# A helical minibinder against ribosome hibernation promoting factor

The target is ribosome hibernation promoting factor from Bacillota: MRITTWGRNINVTDALRAHVEKKIGKIGKYFEENIEAQVTLSVEKGAHVVEAMLLLNGGMLIRAEEKSPDMYASIDMVVEKLERQIRKYKTRINRKARLVGGIIGEEGKSVEEDEPRIVKTKRFPIKPMLPDEAVLQMNLLQHDFYVFINAETNEANVVYRRKYGNYGLIEPQI

The starting binder has 69 residues: QNPYERLVESLRRQGREVFKDDPKKKKSFLEQVDMVESYYYENKDSPQGIKIFLQMVSLLFQILEMAAQ

The site centres on the target's strand residues F145 to I149 and N154 to V158, bordered by loops carrying F124 to I126, H143, D144 and P172. It offers both nonpolar side chains and backbone groups available for hydrogen bonding, and the binder meets it with its second and third helices. All structures and effects of substitutions described here are inferred from computational predictions, not measured. Each candidate derives from, and is compared with, the best design so far, called the parent.

## 1. K25E

Provided K25E is present, the binder's hold on the target is predicted to loosen. The parent's K25, in helix 2, only grazes the target's D144, and the glutamate variant cannot be placed with confidence. A negative charge beside that aspartate is plausibly repulsive. The parent stays.

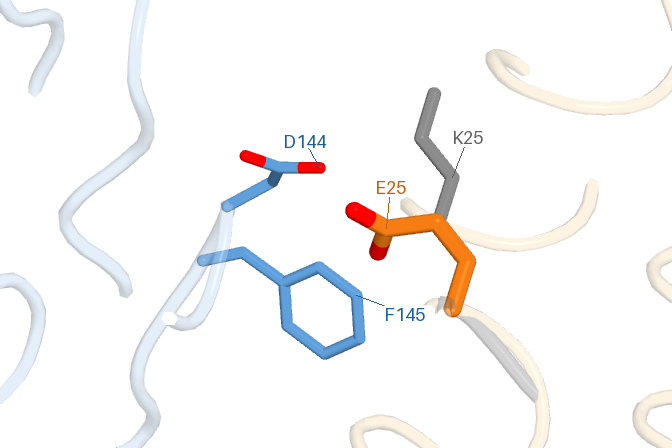
K25E laid onto the parent's pose near target D144 and F145, with the old side chain gray, the new one orange and target residues blue. These views use one predicted model apiece and draw its polar contacts as dashes; the description keeps to bonds found in a majority of the models.

## 2. Q55I

The model estimates that Q55I greatly diminishes binding. In helix 3, Q55 hydrogen-bonds to the target backbone at A156 and I174 and rests against P172. Isoleucine has no polar group to make such bonds, which may explain why no reliable pose emerges. Glutamine is kept.

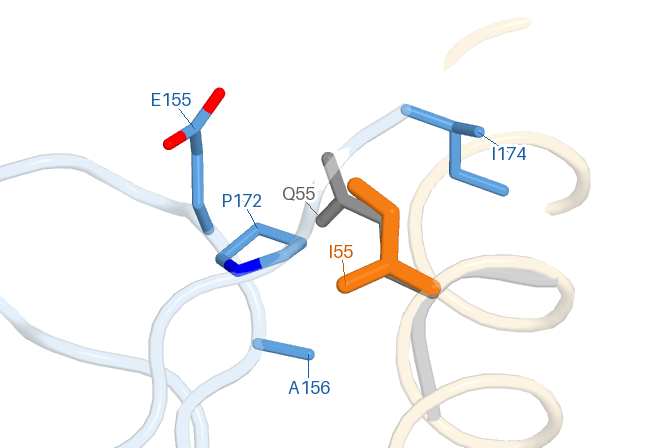
Q55I laid onto the parent's pose near target A156, P172 and I174.

## 3. M35R

In predicted binding, the M35R variant outperforms the parent. Methionine, in helix 2, touches only the target's I126. Arginine keeps that contact, adds Y146, and hydrogen-bonds to the backbone of F124, P125 and V147. Its long stem and hydrogen-donating tip appear to suit a nonpolar patch edged with carbonyls. The pose shifts, and the binder's K24 gains a salt bridge to target D144. This candidate becomes the parent.

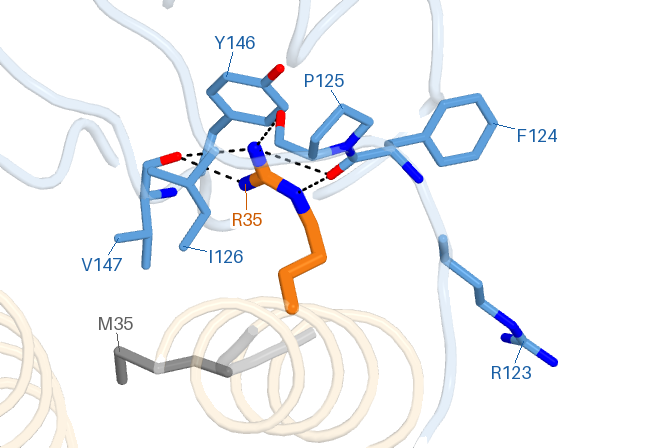
M35R among target F124, P125, I126, Y146 and V147.

## 4. S28A

The S28A variant is predicted to bind less avidly than the parent. S28, in helix 2, hydrogen-bonds to the target backbone at D144 and F145, whereas alanine merely touches H143. As the pose shifts, the binder also loses K24's salt bridge and Q32's bond to target F145. The hydroxyl seems to hold this stretch in register, and serine stays.

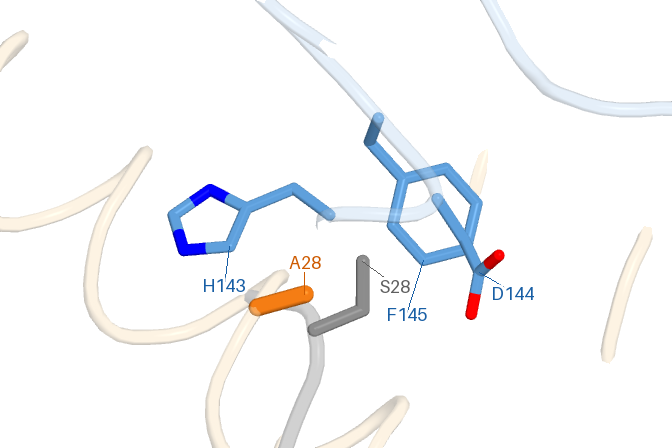
S28A beside target H143, D144 and F145.

## 5. Q55N

With Q55N, the modelled association deteriorates sharply, leaving no trustworthy pose. Asparagine retains the amide with which Q55 bonds to the target's A156 backbone, but is one methylene shorter. Taken with the isoleucine result, this suggests that both polarity and reach matter. The parent is unchanged.

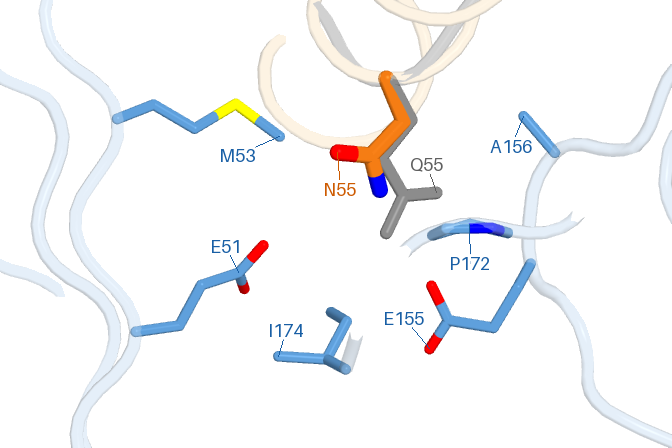
Q55N laid onto the parent's pose near target E155, A156 and P172.

## 6. P3F/Q14A/Y41W

The thing to know about P3F/Q14A/Y41W is that it strengthens the predicted interaction. None of the original residues steadily contacts the target, nor do the new A14 and W41. F3, in helix 1, now lies against the target's E36, Q38 and L55, outside the main site, and in the shifted pose the binder's R6 pairs with E36. This extra surface may help, but no substitution is tested alone. All three are carried forward.

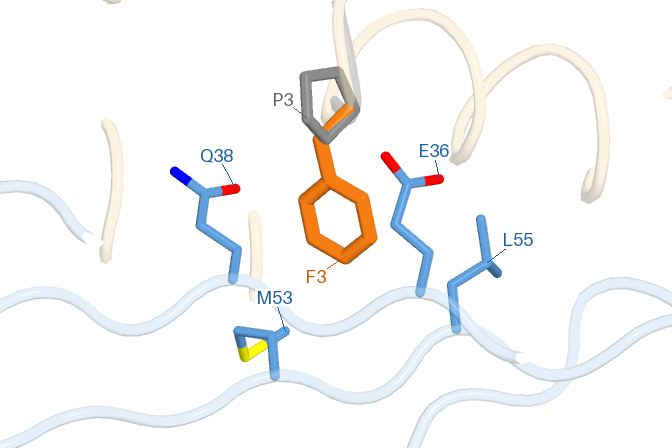
P3F near target E36, Q38 and L55, with the old binder laid onto the new pose.

## 7. S28V/Y39R/L64H

Provided S28V/Y39R/L64H is present, the binder's hold is expected to loosen greatly, and its placement becomes uncertain. Valine removes the hydroxyl that bonds to the target's D144 and F145 backbone. Arginine puts a charge where Y39, in helix 2, covers the nonpolar target residues I126 and I149. L64 has no steady contact to lose. The first two are plausible causes, though their shares are unknown. The parent stands.

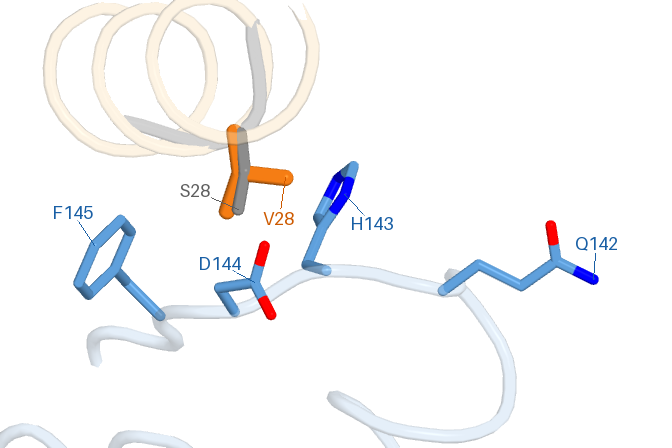
S28V laid onto the parent's pose near target H143, D144 and F145.

## 8. K25A/E37L/L60Y

The model estimates that K25A/E37L/L60Y severely diminishes binding, and it finds no dependable pose. In the parent, K25 lies along the target's D144, L60 in helix 3 meets V147, and E37 makes no lasting contact. Tyrosine may crowd the space that leucine fills, and alanine gives up a favorable charge, but the effects cannot be separated. None is retained.

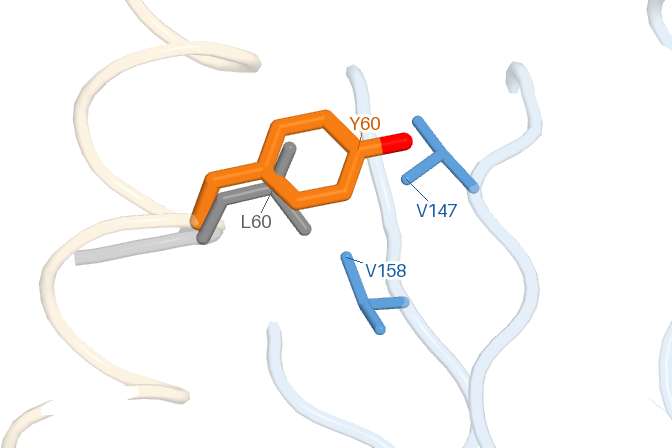
L60Y laid onto the parent's pose near target V147 and V158.

## 9. M56F

The M56F variant's computed binding surpasses the parent's. M56, in helix 3, sits among the target's I126, V147, I149 and A156. Phenylalanine keeps these neighbors and reaches F148, so its broad, rigid ring probably fills the hydrophobic patch better. The gain comes even though the pose shifts and the binder's R6 loses its salt bridge to target E36. This is the new parent.

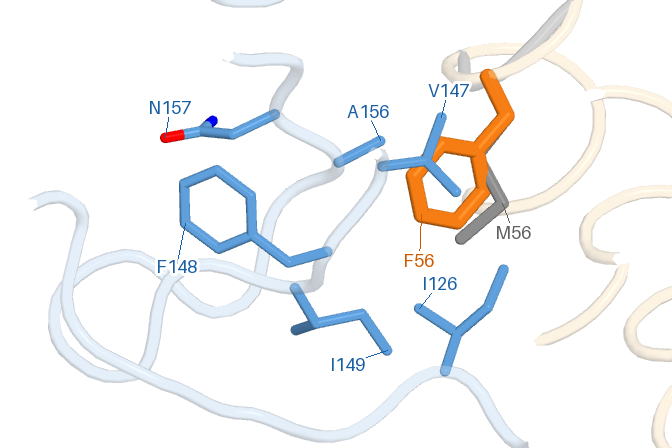
M56F among target I126, V147, F148, I149 and A156, with the old binder laid onto the new pose.

## 10. Q32N

The Q32N variant is expected to bind about as well as the parent. Both amides hydrogen-bond from helix 2 to the target backbone at F145 and V147, although asparagine loses touch with Y146. A shift in pose apparently accommodates the shorter side chain, in contrast to position 55. The parent is retained.

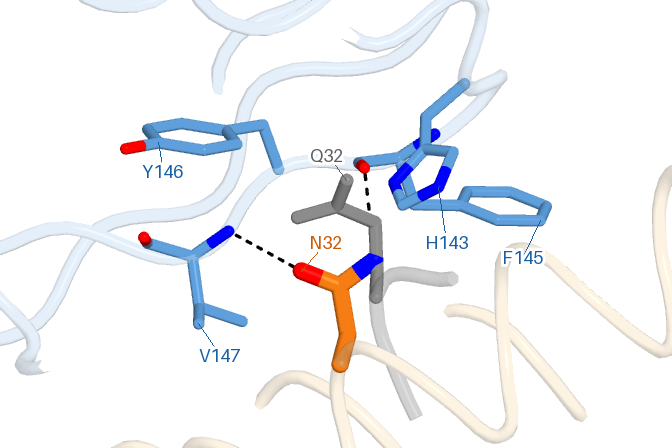
Q32N beside target F145, Y146 and V147.

## 11. S28A

With S28A, now on a later parent, the modelled association again deteriorates. The serine's bonds to the target backbone at D144 and F145 disappear, as does the bond from binder Q32 to F145. New contacts elsewhere do not appear to compensate. The repetition supports a role for the hydroxyl, and serine remains.

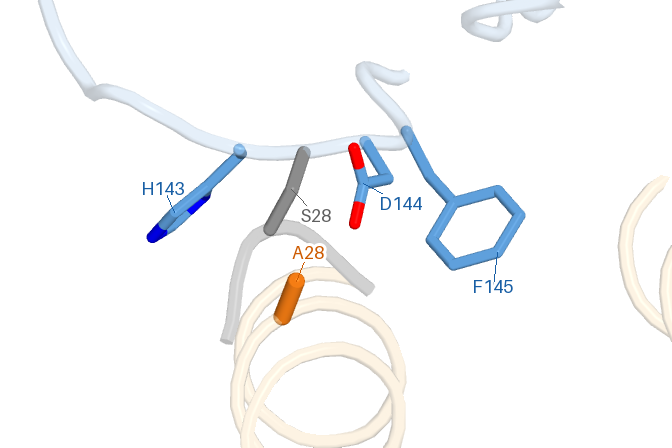
S28A on the later parent, beside target H143, D144 and F145.

## 12. E31F/Q32N/K51R

The thing to know about E31F/Q32N/K51R is that the predicted interaction grows stronger. In helix 2, position 31 trades a hydrogen bond to the target's H143 for nonpolar contact with F124, L141 and H143. N32 preserves the backbone bonds of Q32, while R51, in helix 3, only brushes target N154. Since Q32N alone is neutral, the new ring is an attractive explanation, but it is not isolated and the pose also moves. All three enter the parent.

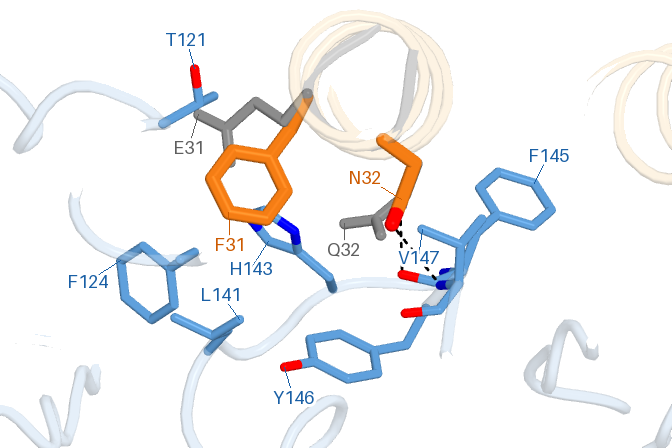
E31F and Q32N near target F124, L141, H143, F145 and V147, with the old binder laid onto the new pose.

## 13. K25G

Provided K25G is present, the computed hold on the target slackens. K25 now lies against the target's D144 and F145, which glycine scarcely reaches, and the neighboring K24 loses its bond to the target's Q142 backbone. Glycine may also destabilize the helix. Every replacement tried here is consistent with a preference for a long, positive side chain, and lysine stays.

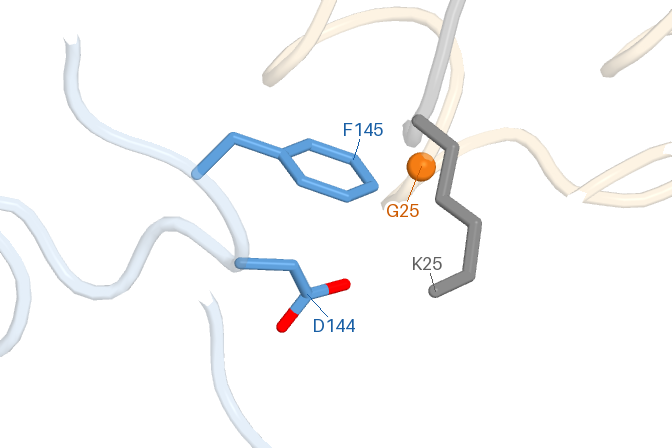
K25G beside target D144 and F145.

## 14. F56M

The model estimates that the reversion F56M greatly diminishes binding. Methionine still touches the target's I126, V147 and I149 but gives up F148 and A156, and the binder's L60 loses contact with V147. The exchange now favors phenylalanine in both directions, probably because it fills the space more completely. F56 is kept.

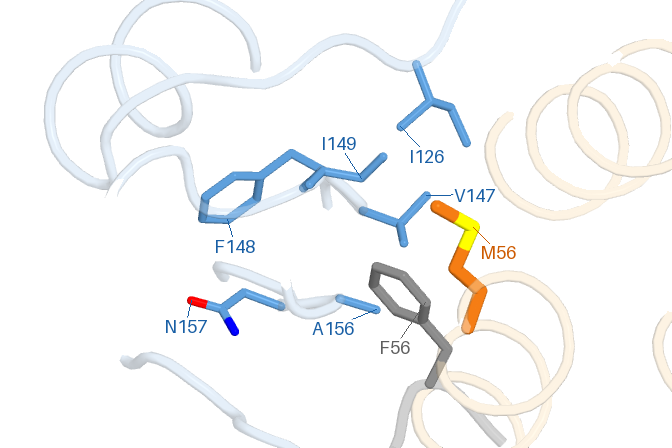
F56M among target I126, V147, F148, I149 and A156.

## 15. Y39L

In predicted binding, the Y39L variant falls far below the parent. Tyrosine spans the target's I126 and I149, whereas leucine touches P125 instead. The binder's R35 also loses its bonds to the target backbone at F124 and P125, and F31 parts from F124. Hydrophobicity alone seems insufficient; the ring may brace this whole edge of the interface. The parent stays.

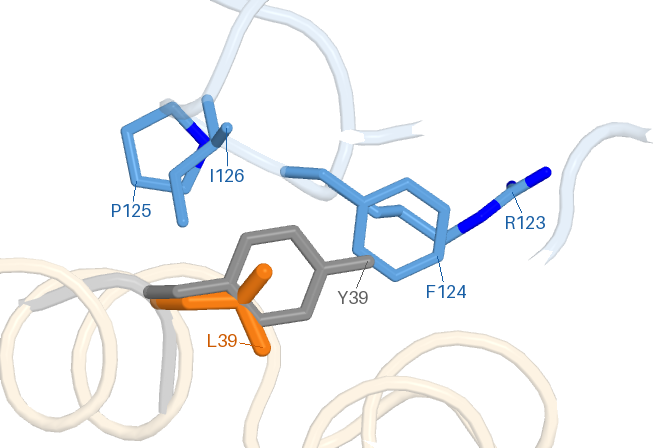
Y39L near target F124, P125 and I126, with the old binder laid onto the new pose.

## 16. F19I/R35T/I52L

The F19I/R35T/I52L variant is predicted to bind much less avidly than the parent. Position 19, in helix 1, loses contact with the target's F145. Threonine at 35 still touches F124 and V147 but makes none of arginine's backbone bonds. Position 52, in helix 3, exchanges target I149 for A156. The loss of arginine is a likely contributor, given candidate 3, but cannot take sole blame. These substitutions are discarded.

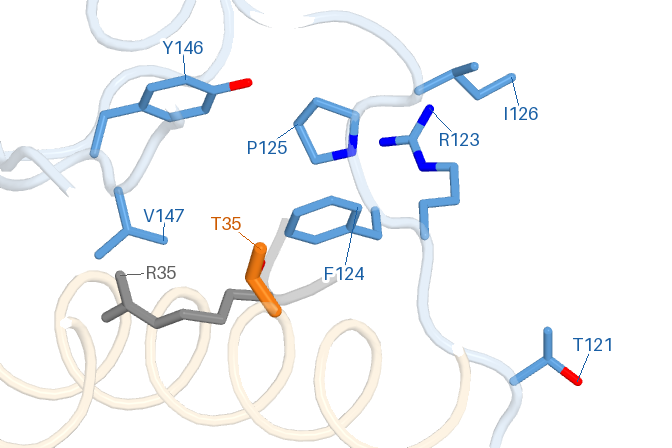
R35T among target F124, P125, I126, Y146 and V147.

## The resulting design

The best design is candidate 12: QNFYERLVESLRRAGREVFKDDPKKKKSFLFNVDRVESYYWENKDSPQGIRIFLQFVSLLFQILEMAAQ

It carries P3F/Q14A/E31F/Q32N/M35R/Y41W/K51R/M56F. Its modelled interface is confident, and its predicted binding is far better than that of the starting design.

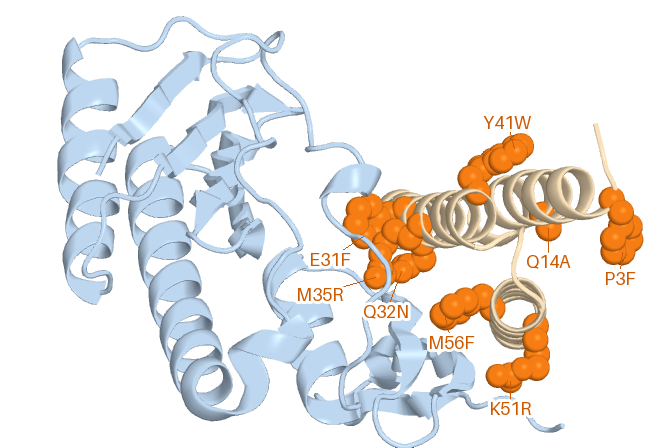
The final complex, with the target pale blue, the binder pale orange and the side chains that differ from the start as orange spheres.

## What the target favors

The predictions favor a hydrophobic core surrounded by side chains that hydrogen-bond to the target's backbone. In the core, binder F56 and Y39 cover the target's I126, V147 and I149 between them, and smaller nonpolar replacements fare much worse. Binder F19, F29, I52, L59, L60 and I63 extend this surface. F31 adds contact near target F124, though its own contribution is untested.

The polar positions each have their own preference: a small hydroxyl at binder 28 for the target's D144 and F145, an amide of either length at 32 for F145 and V147, arginine at 35 for F124, P125 and V147, and a full-length glutamine at 55 for A156. Lysine suits position 25, beside target D144. The predictions argue against putting an acid or glycine there, removing the hydroxyl at 28, shortening Q55 or making it nonpolar, and giving up the rings at 39 and 56.